The target is the FAD assembly factor SdhE from Candidatus Pelagibacteraceae, or possibly one domain of it. Its site combines helical surface with adjoining loops, and the binder is a nanobody.

Target sequence: MDSNRQNLINKIKYRAQYRGTKEMDLFVYKFVNEIVENLNLEELEDLNKLINLGDEELIKISESKDNQNLSKVIIKLREFKEKY

Starting nanobody: QVQLQESGGGLVQAGGSLRLSCAASGSTSNIKGTGWYRQAPGKQRELVAAINIRGNTNYANSVKGRFTISRDNAANTVYLQMNSLKPEDTAVYYCNVDTFSRSRELQEYWGQGTQVTVSS

In silico complex, binder last:
Amino acid sequence: MDSNRQNLINKIKYRAQYRGTKEMDLFVYKFVNEIVENLNLEELEDLNKLINLGDEELIKISESKDNQNLSKVIIKLREFKEKY
Amino acid sequence: QVQLQESGGGLVQAGGSLRLSCAASGSTSNIKGTGWYRQAPGKQRELVAAINIRGNTNYANSVKGRFTISRDNAANTVYLQMNSLKPEDTAVYYCNVDTFSRSRELQEYWGQGTQVTVSS
Repeated sequence: MDSNRQNLINKIKYRAQYRGTKEMDLFVYKFVNEIVENLNLEELEDLNKLINLGDEELIKISESKDNQNLSKVIIKLREFKEKY
Repeated sequence: QVQLQESGGGLVQAGGSLRLSCAASGSTSNIKGTGWYRQAPGKQRELVAAINIRGNTNYANSVKGRFTISRDNAANTVYLQMNSLKPEDTAVYYCNVDTFSRSRELQEYWGQGTQVTVSS
């Protein structure tokens, strides 16, 4: 098992548990837990950057219809938001 | 704006115990979580244990059952109790806090580090 990948997974999961409101805590926690085990290291770095954003920016991205420069994690975030 | 002071490191034989302390000062009202990280020579810094403002804890698999993180809110201090220490636990241990402010992304603050050395 790649220890660098597992270290990043652990950090992402820890950070996903606290945002600023109970609603955002739950949203981000469920999103991360749905996808995190299926990502490679590069995609995990993308996820880490995404979840470090403030709540307003994260919601804006999740609801955006802009199809330019979509990463796998942004696509997954939009899909998650639609069913959430 | 947050200053962190680690203490409690040192030299210990394998099987022994140490307790690390991380005292926070300055603008502490936006701290959302505190973590202990470690870095051995030539390796990346890794999260060892963390506790957030809701009381949730996280541990690296390599330390589960041996390390316990706790928080004293009155003292603005987070502790890491390290039991059953192994030579592979040898590293510089860093305290880190995560803050969120209303209009900015996550901000991190780091202590200067405390050396833990476990002899065989």

Numbering is sequential along each chain, not by an antibody scheme. All structures and binding effects here are computed, not measured, and may be mistaken.

The site includes the target's helical N10, K11, Y14, R15, Q17, D25, I51, N52 and D55, and its loop residues Y18, R19, G20, L53 and G54. At the start, the binder's framework, CDR1 and CDR2 gather around target Y14, while CDR3 meets target R15, Y18, R19 and N52. Each round changes the running best, initially this design, and only improvements are kept.

## Round 1: position 102

R102G removes a CDR3 arginine that has no steady contact with the target. Against the running best, the prediction comes out better, and the change is kept.

G102 makes a backbone-to-backbone hydrogen bond with target D55. Binder F100 now also packs against target G54, binder E105 against target N52, and binder N52 hydrogen-bonds to target Q17. Losing an idle side chain probably lets the loop settle closer.

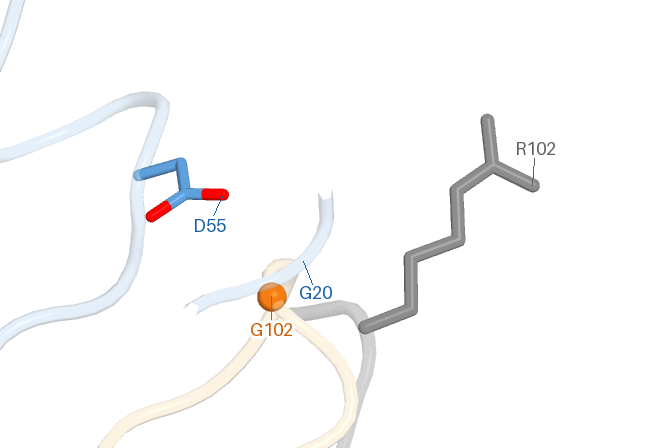
R102G near target G20 and D55, with the old side chain gray, the new one orange and target residues blue. Here and below, any dashes link polar atoms that lie close in one sampled model; the text goes by what most predictions agree on, which may be fewer bonds.

## Round 2: positions 33, 58 and 105

G33R, N58Y and E105T come together. G33 grazes target Y14, N58 grazes target N10 and Y14, and E105 rests on target N52. This variant versus the running best: predicted far weaker.

No reliable pose emerges. Larger side chains beside target Y14 may crowd it, but no single change can be blamed.

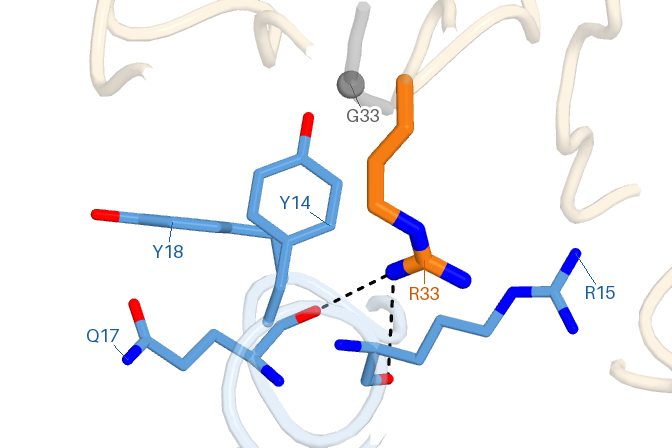
G33R with target Y14, R15, Q17 and Y18.

## Round 3: positions 34, 51 and 105

The changes are T34W, I51V and E105Q. T34 hydrogen-bonds through its backbone to target Y14, binder I51 only brushes that tyrosine, and E105 rests on target N52. With these changes, the binder's predicted hold loosens.

W34 keeps the backbone bond, V51 stays marginal, and Q105 shifts to target L53. CDR2 even gains contacts with target Y14 and Q17, so the contacts do not explain the decline.

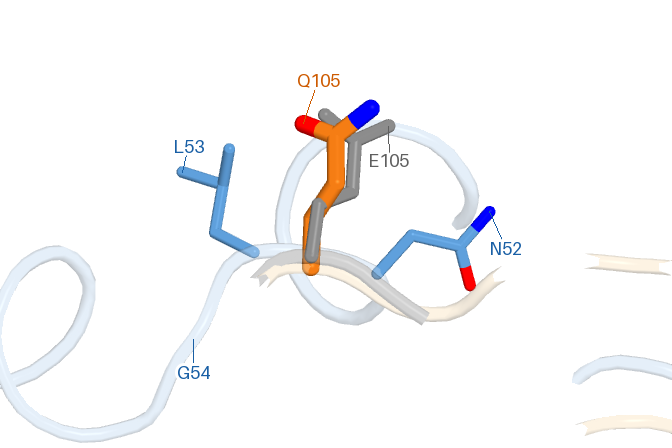
E105Q with target N52, L53 and G54.

## Round 4: positions 33, 56 and 106

This round combines G33E, N56E and L106S. G33 and N56 lightly touch target Y14 and Q17, respectively. L106, in CDR3, packs against target R15, Y18 and N52 and pairs backbones with that asparagine. The computed result is far worse than the running best.

The variant cannot be placed with confidence. Serine is too small to reproduce leucine's packing, which may contribute, though either glutamate could too.

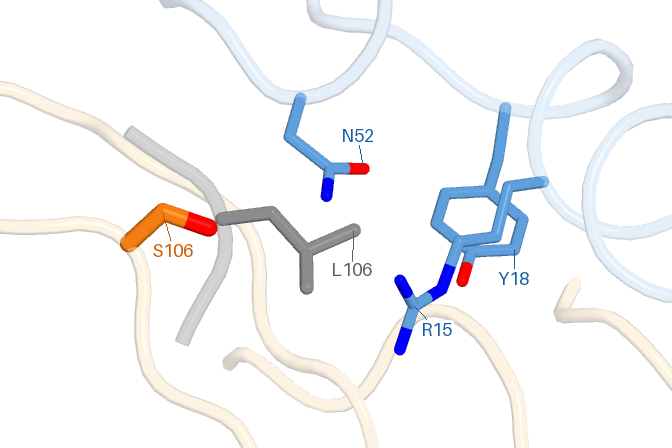
L106S with target R15, Y18 and N52.

## Round 5: position 54

R54D reverses the charge of a CDR2 residue that forms a salt bridge with target D25. R54D versus the running best: predicted weaker.

D54 finds no lasting contact. Aspartate is short and shares the charge of target D25, so the lost bridge is the likely cost.

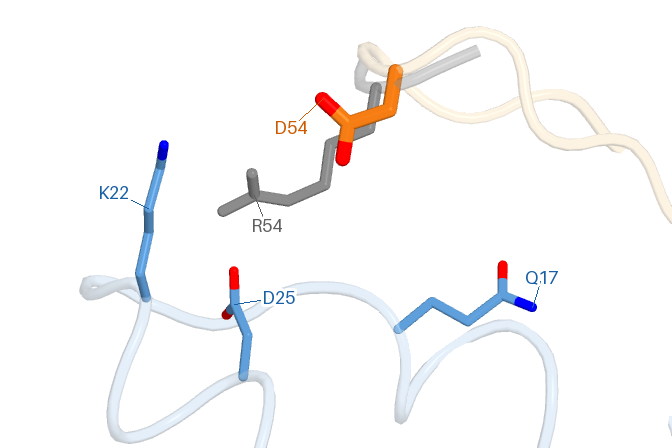
R54D with target Q17, K22 and D25.

## Round 6: positions 102, 105 and 106

G102V, E105Q and L106R all fall in CDR3. G102 bonds to the backbone of target D55, E105 rests on target N52, and L106 lies against target R15, Y18 and N52. With these changes, the modelled hold loosens sharply.

V102 keeps its backbone bond and Q105 moves to target L53. R106 adds hydrogen bonds but brings positive charge close to target R15 and R19, while binder D98 loses its contacts with target Y18. Repulsion and that loss plausibly outweigh the gains.

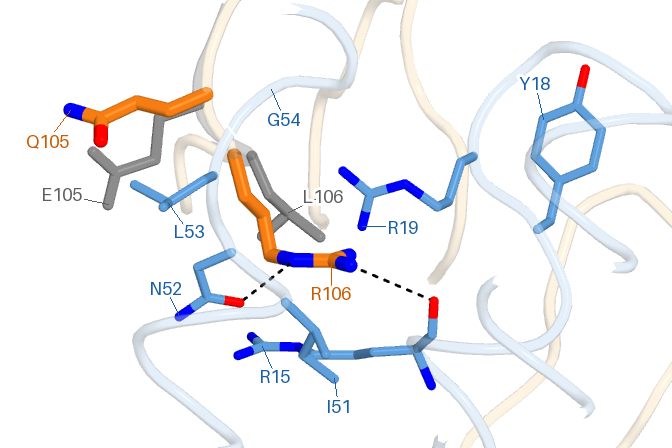
L106R and E105Q with target R15, Y18, R19, N52 and L53.

## Round 7: positions 34, 98 and 106

Next come T34A, D98S and L106Y. T34 has its backbone bond to target Y14, and L106 its packing on target R15, Y18 and N52. D98, in CDR3, forms a salt bridge with target R15 and a hydrogen bond with target Y18. Set against the running best, the prediction is far worse.

There is no trustworthy pose to inspect. Removing the acid and enlarging the leucine could both disturb the fit around target R15 and Y18.

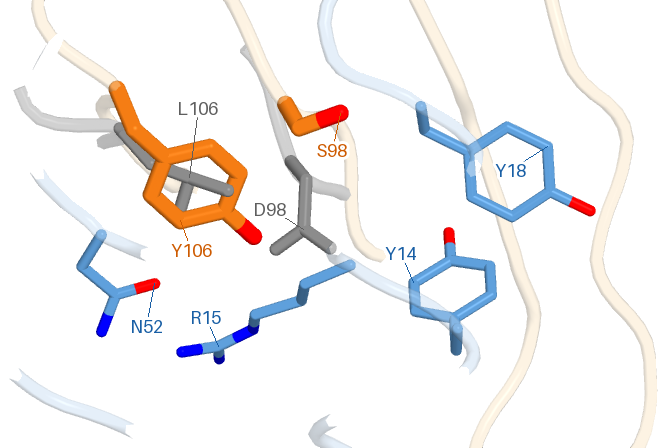
L106Y and D98S with target Y14, R15, Y18 and N52.

## Round 8: positions 50, 101 and 106

A50W, S101I and L106Q are made together. A50, in CDR2, packs against target Y14, S101 skims target G20, and L106 sits on target R15, Y18 and N52. The variant versus the running best: weaker in the prediction.

The binder adopts a different pose, with W50 on target K72 and I75, Q106 on target N38, and I101 without steady contact. Tryptophan may not fit where alanine met target Y14, although the loss of leucine could also explain the move.

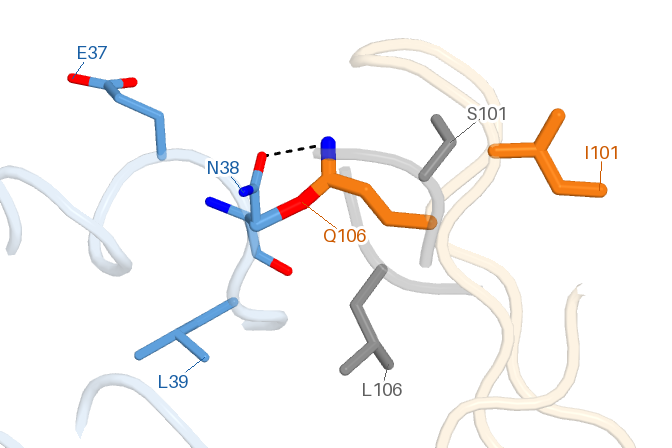
L106Q and S101I with target E37, N38 and L39, the old binder laid onto the new pose.

## Round 9: positions 52, 100 and 103

The changes are N52T, F100R and S103G. Binder N52 hydrogen-bonds to target Q17, F100 packs against target R19 and G54, and S103 just reaches target G54. With these changes, the predicted hold tightens greatly, and all three are carried forward.

T52 packs against target Y14, Q17 and Y18. R100 hydrogen-bonds to the backbone of target Y18, I51 and L53, and G103 takes over the backbone bond to target D55 from G102. Framework Y37 and L47 gain target K11, and binder N56 bonds to target Q17. Arginine can donate to several backbone carbonyls at once, which probably offsets the like charge of nearby target R19. This round alone cannot divide the credit.

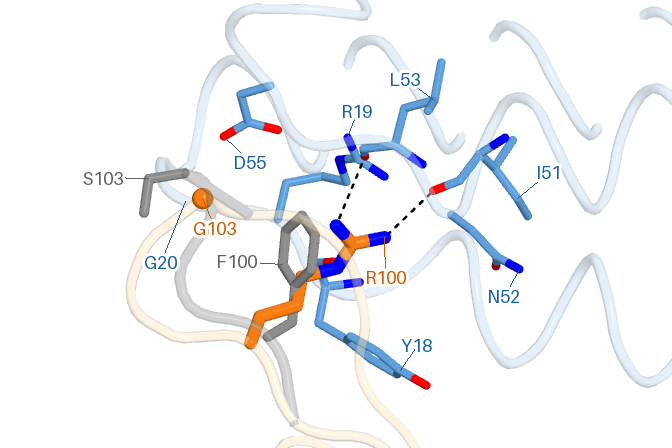
F100R and S103G with target Y18, R19, I51, L53 and D55.

## Round 10: position 56

N56E replaces the CDR2 asparagine that hydrogen-bonds to target Q17. Compared with the new running best, the computed outcome is worse.

E56 merely packs against target Q17. Despite some gains elsewhere, binder N58 loses its bond to that glutamine, and T52 and R100 lose contacts with target Y18. The short neutral amide seems to suit this network better than a longer acid.

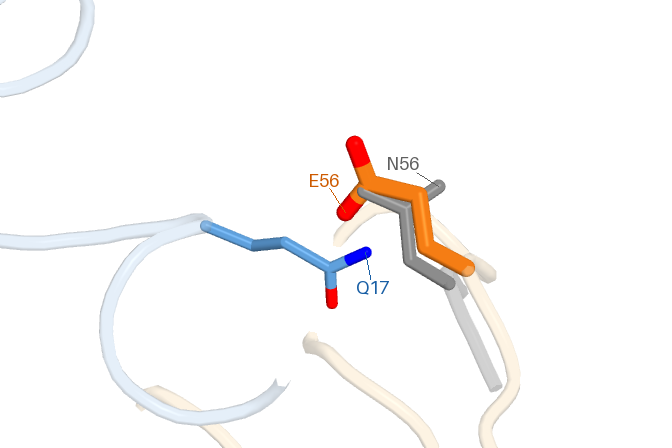
N56E with target Q17.

## Round 11: positions 52, 56 and 100

T52S, N56W and R100D come together. T52 packs against target Y14, Q17 and Y18, N56 bonds to target Q17, and R100 to the backbone of target Y18, I51 and L53. This set versus the running best: predicted far weaker.

S52 retains only target Y18, W56 packs on target Q17 without the bond, and D100 has no steady partner. An acid might seem suited to target R19, but it cannot donate to backbone carbonyls, which is probably part of the cost.

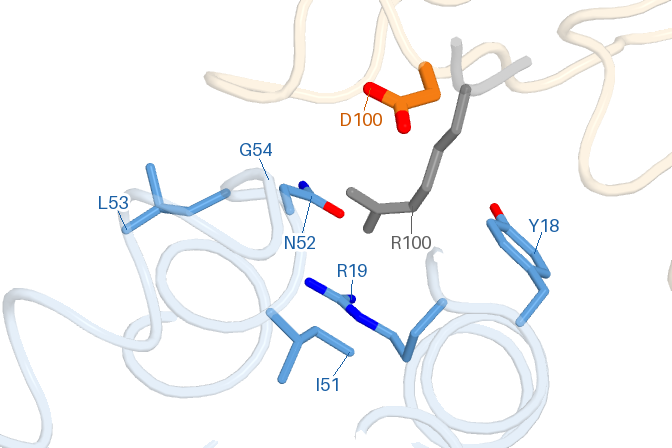
R100D with target Y18, R19, I51 and L53.

## Round 12: positions 35, 103 and 106

This round makes G35K, G103S and L106R. G35 grazes target Y14, G103 pairs backbones with target D55, and L106 packs against target R15, Y18 and N52. With these changes, the expected hold loosens severely.

No dependable pose is found. Added bulk and positive charge near an already basic surface may be responsible.

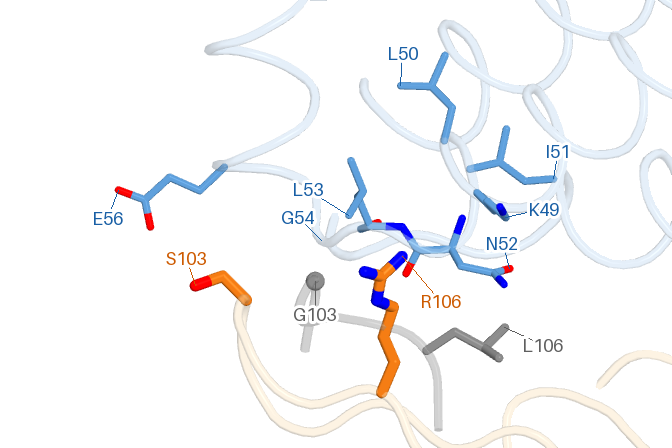
L106R and G103S with target I51, N52, L53 and G54.

## Round 13: positions 34, 98 and 106

The changes are T34L, D98Q and L106N. T34 bonds through its backbone to target Y14, while D98 and L106 both engage target R15 and Y18. Against the running best, the prediction is far worse.

L34 keeps its backbone bond, and N106 keeps only the backbone pairing with target N52. Q98 packs on target Y14, giving up the salt bridge, and the framework leaves target K11. Backbone bonds apparently cannot make up for the lost side-chain contacts.

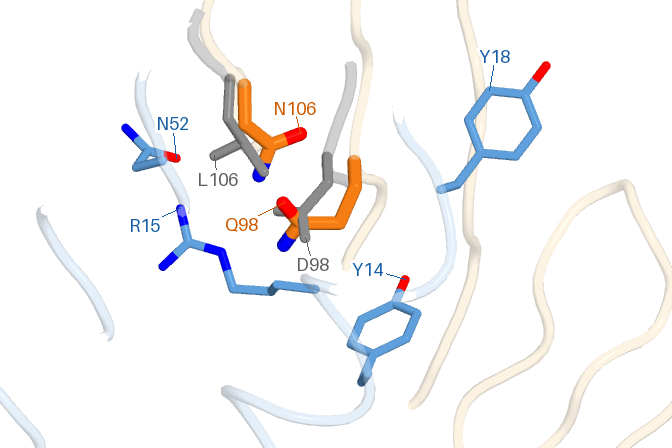
D98Q and L106N with target Y14, R15, Y18 and N52.

## Round 14: positions 35, 59 and 103

G35S, Y59D and G103S are combined. G35 brushes target Y14, Y59 in CDR2 has a backbone bond to target N10, and G103 has one to target D55. The trio versus the running best: modelled as far weaker.

S35 packs on target Y14 and S103 adds contacts with target D55, but D59 loses target N10, and Y37 and L47 lose target K11. The binder may sit less well along that helix, though no one change is isolated.

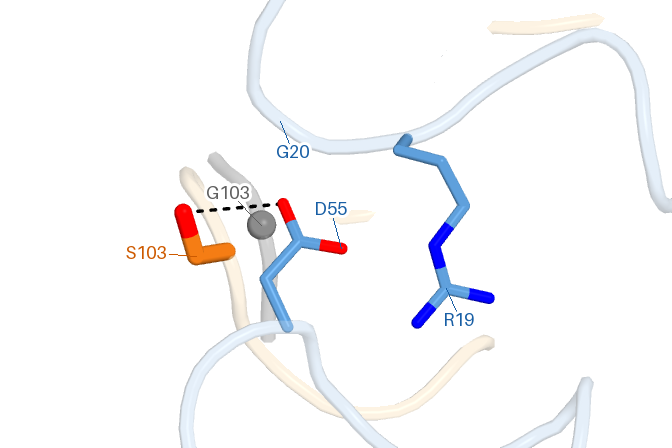
G103S with target R19, G20 and D55.

## Round 15: position 103

G103W puts a large ring on the glycine that pairs backbones with target D55. With G103W, the predicted hold loosens greatly.

W103 keeps the bond and packs on target D55, yet R100 loses its bond to target Y18 and Y37 loses target K11. A side chain here probably shifts the loop at its neighbours' expense.

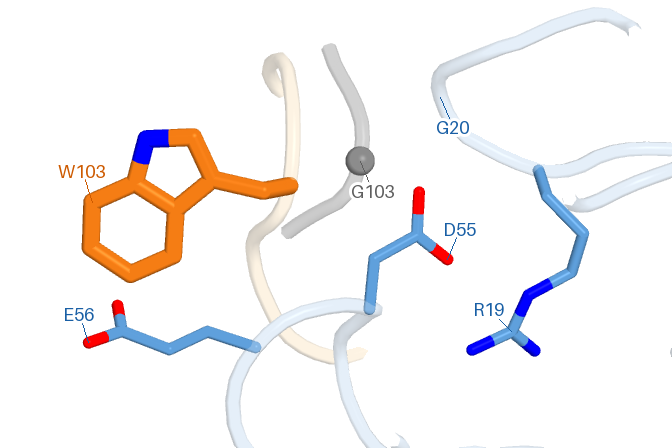
G103W with target R19, G20, D55 and E56.

## Round 16: position 100

R100I swaps in a nonpolar side chain for the arginine bonded to the backbone of target Y18, I51 and L53. Relative to the running best, the computed result is far worse.

I100 only packs against target Y18, and binder T52 and N56 lose contacts with target Q17. Relieving the like charge beside target R19 apparently does not repay the lost hydrogen bonds.

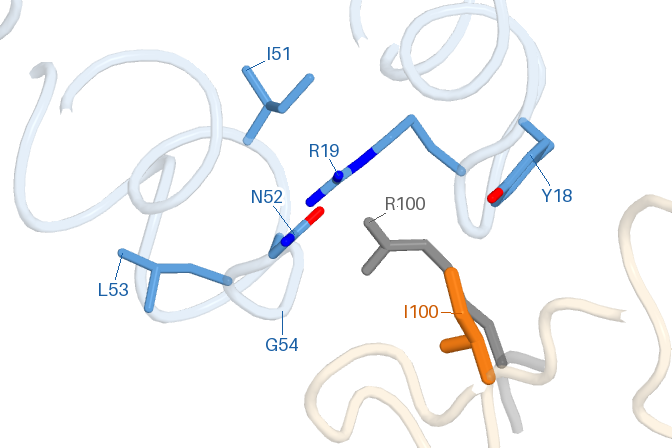
R100I with target Y18, R19, I51 and L53.

## Round 17: position 100

R100N replaces the same backbone-binding arginine with a short amide. R100N versus the running best: predicted far weaker.

N100 makes no steady contact. Asparagine can donate hydrogen bonds but probably cannot reach these carbonyls, suggesting that length matters as well as polarity.

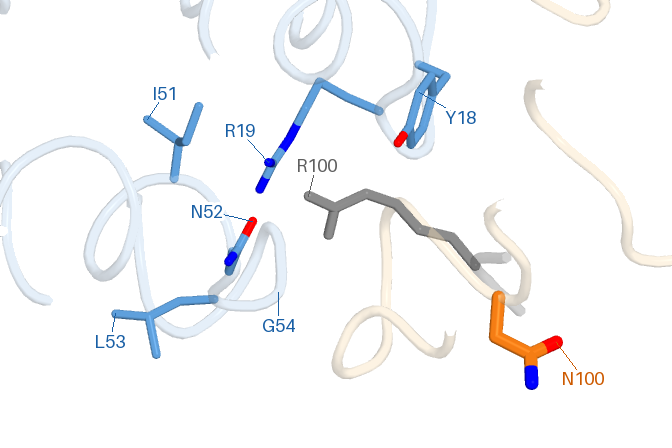
R100N with target Y18, R19, I51 and L53.

## The resulting design

The overall best is the round 9 design, carrying N52T, F100R, R102G and S103G. It is predicted to bind far better than the start, with moderate confidence in the modelled interface.

Final nanobody: QVQLQESGGGLVQAGGSLRLSCAASGSTSNIKGTGWYRQAPGKQRELVAAITIRGNTNYANSVKGRFTISRDNAANTVYLQMNSLKPEDTAVYYCNVDTRSGGRELQEYWGQGTQVTVSS

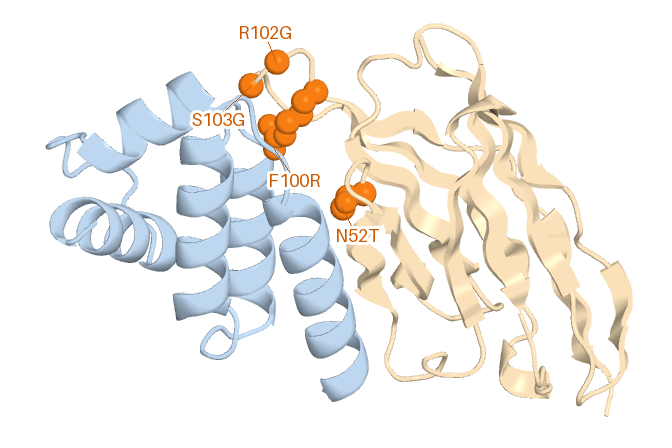
The whole final complex, with the target pale blue, the binder pale orange and side chains that differ from the start as orange spheres.

## What this target wants

In CDR3, the predictions favor arginine at 100, long enough to donate hydrogen bonds to the backbone of target Y18, I51 and L53. They favor glycines at 102 and 103, where the loop meets target D55. Acids at 98 and 108 pair with target R15, and leucine at 106 packs against target R15, Y18 and N52. Every variant replacing D98 or L106 is predicted worse, though always alongside other changes.

In CDR2, they favor arginine at 54 for target D25 and asparagine at 56 for target Q17. The best model also has compact residues at 33 to 35, 50 and 52 around target Y14, with framework Y37 and L47 on target K11.

The predictions argue against acids at 54 or 56, short or nonpolar side chains at 100, and bulk at 103. Less certainly, they disfavor crowding target Y14 or placing positive charge at 106. Extra contacts at a changed position often come with losses elsewhere, so the whole interface needs checking.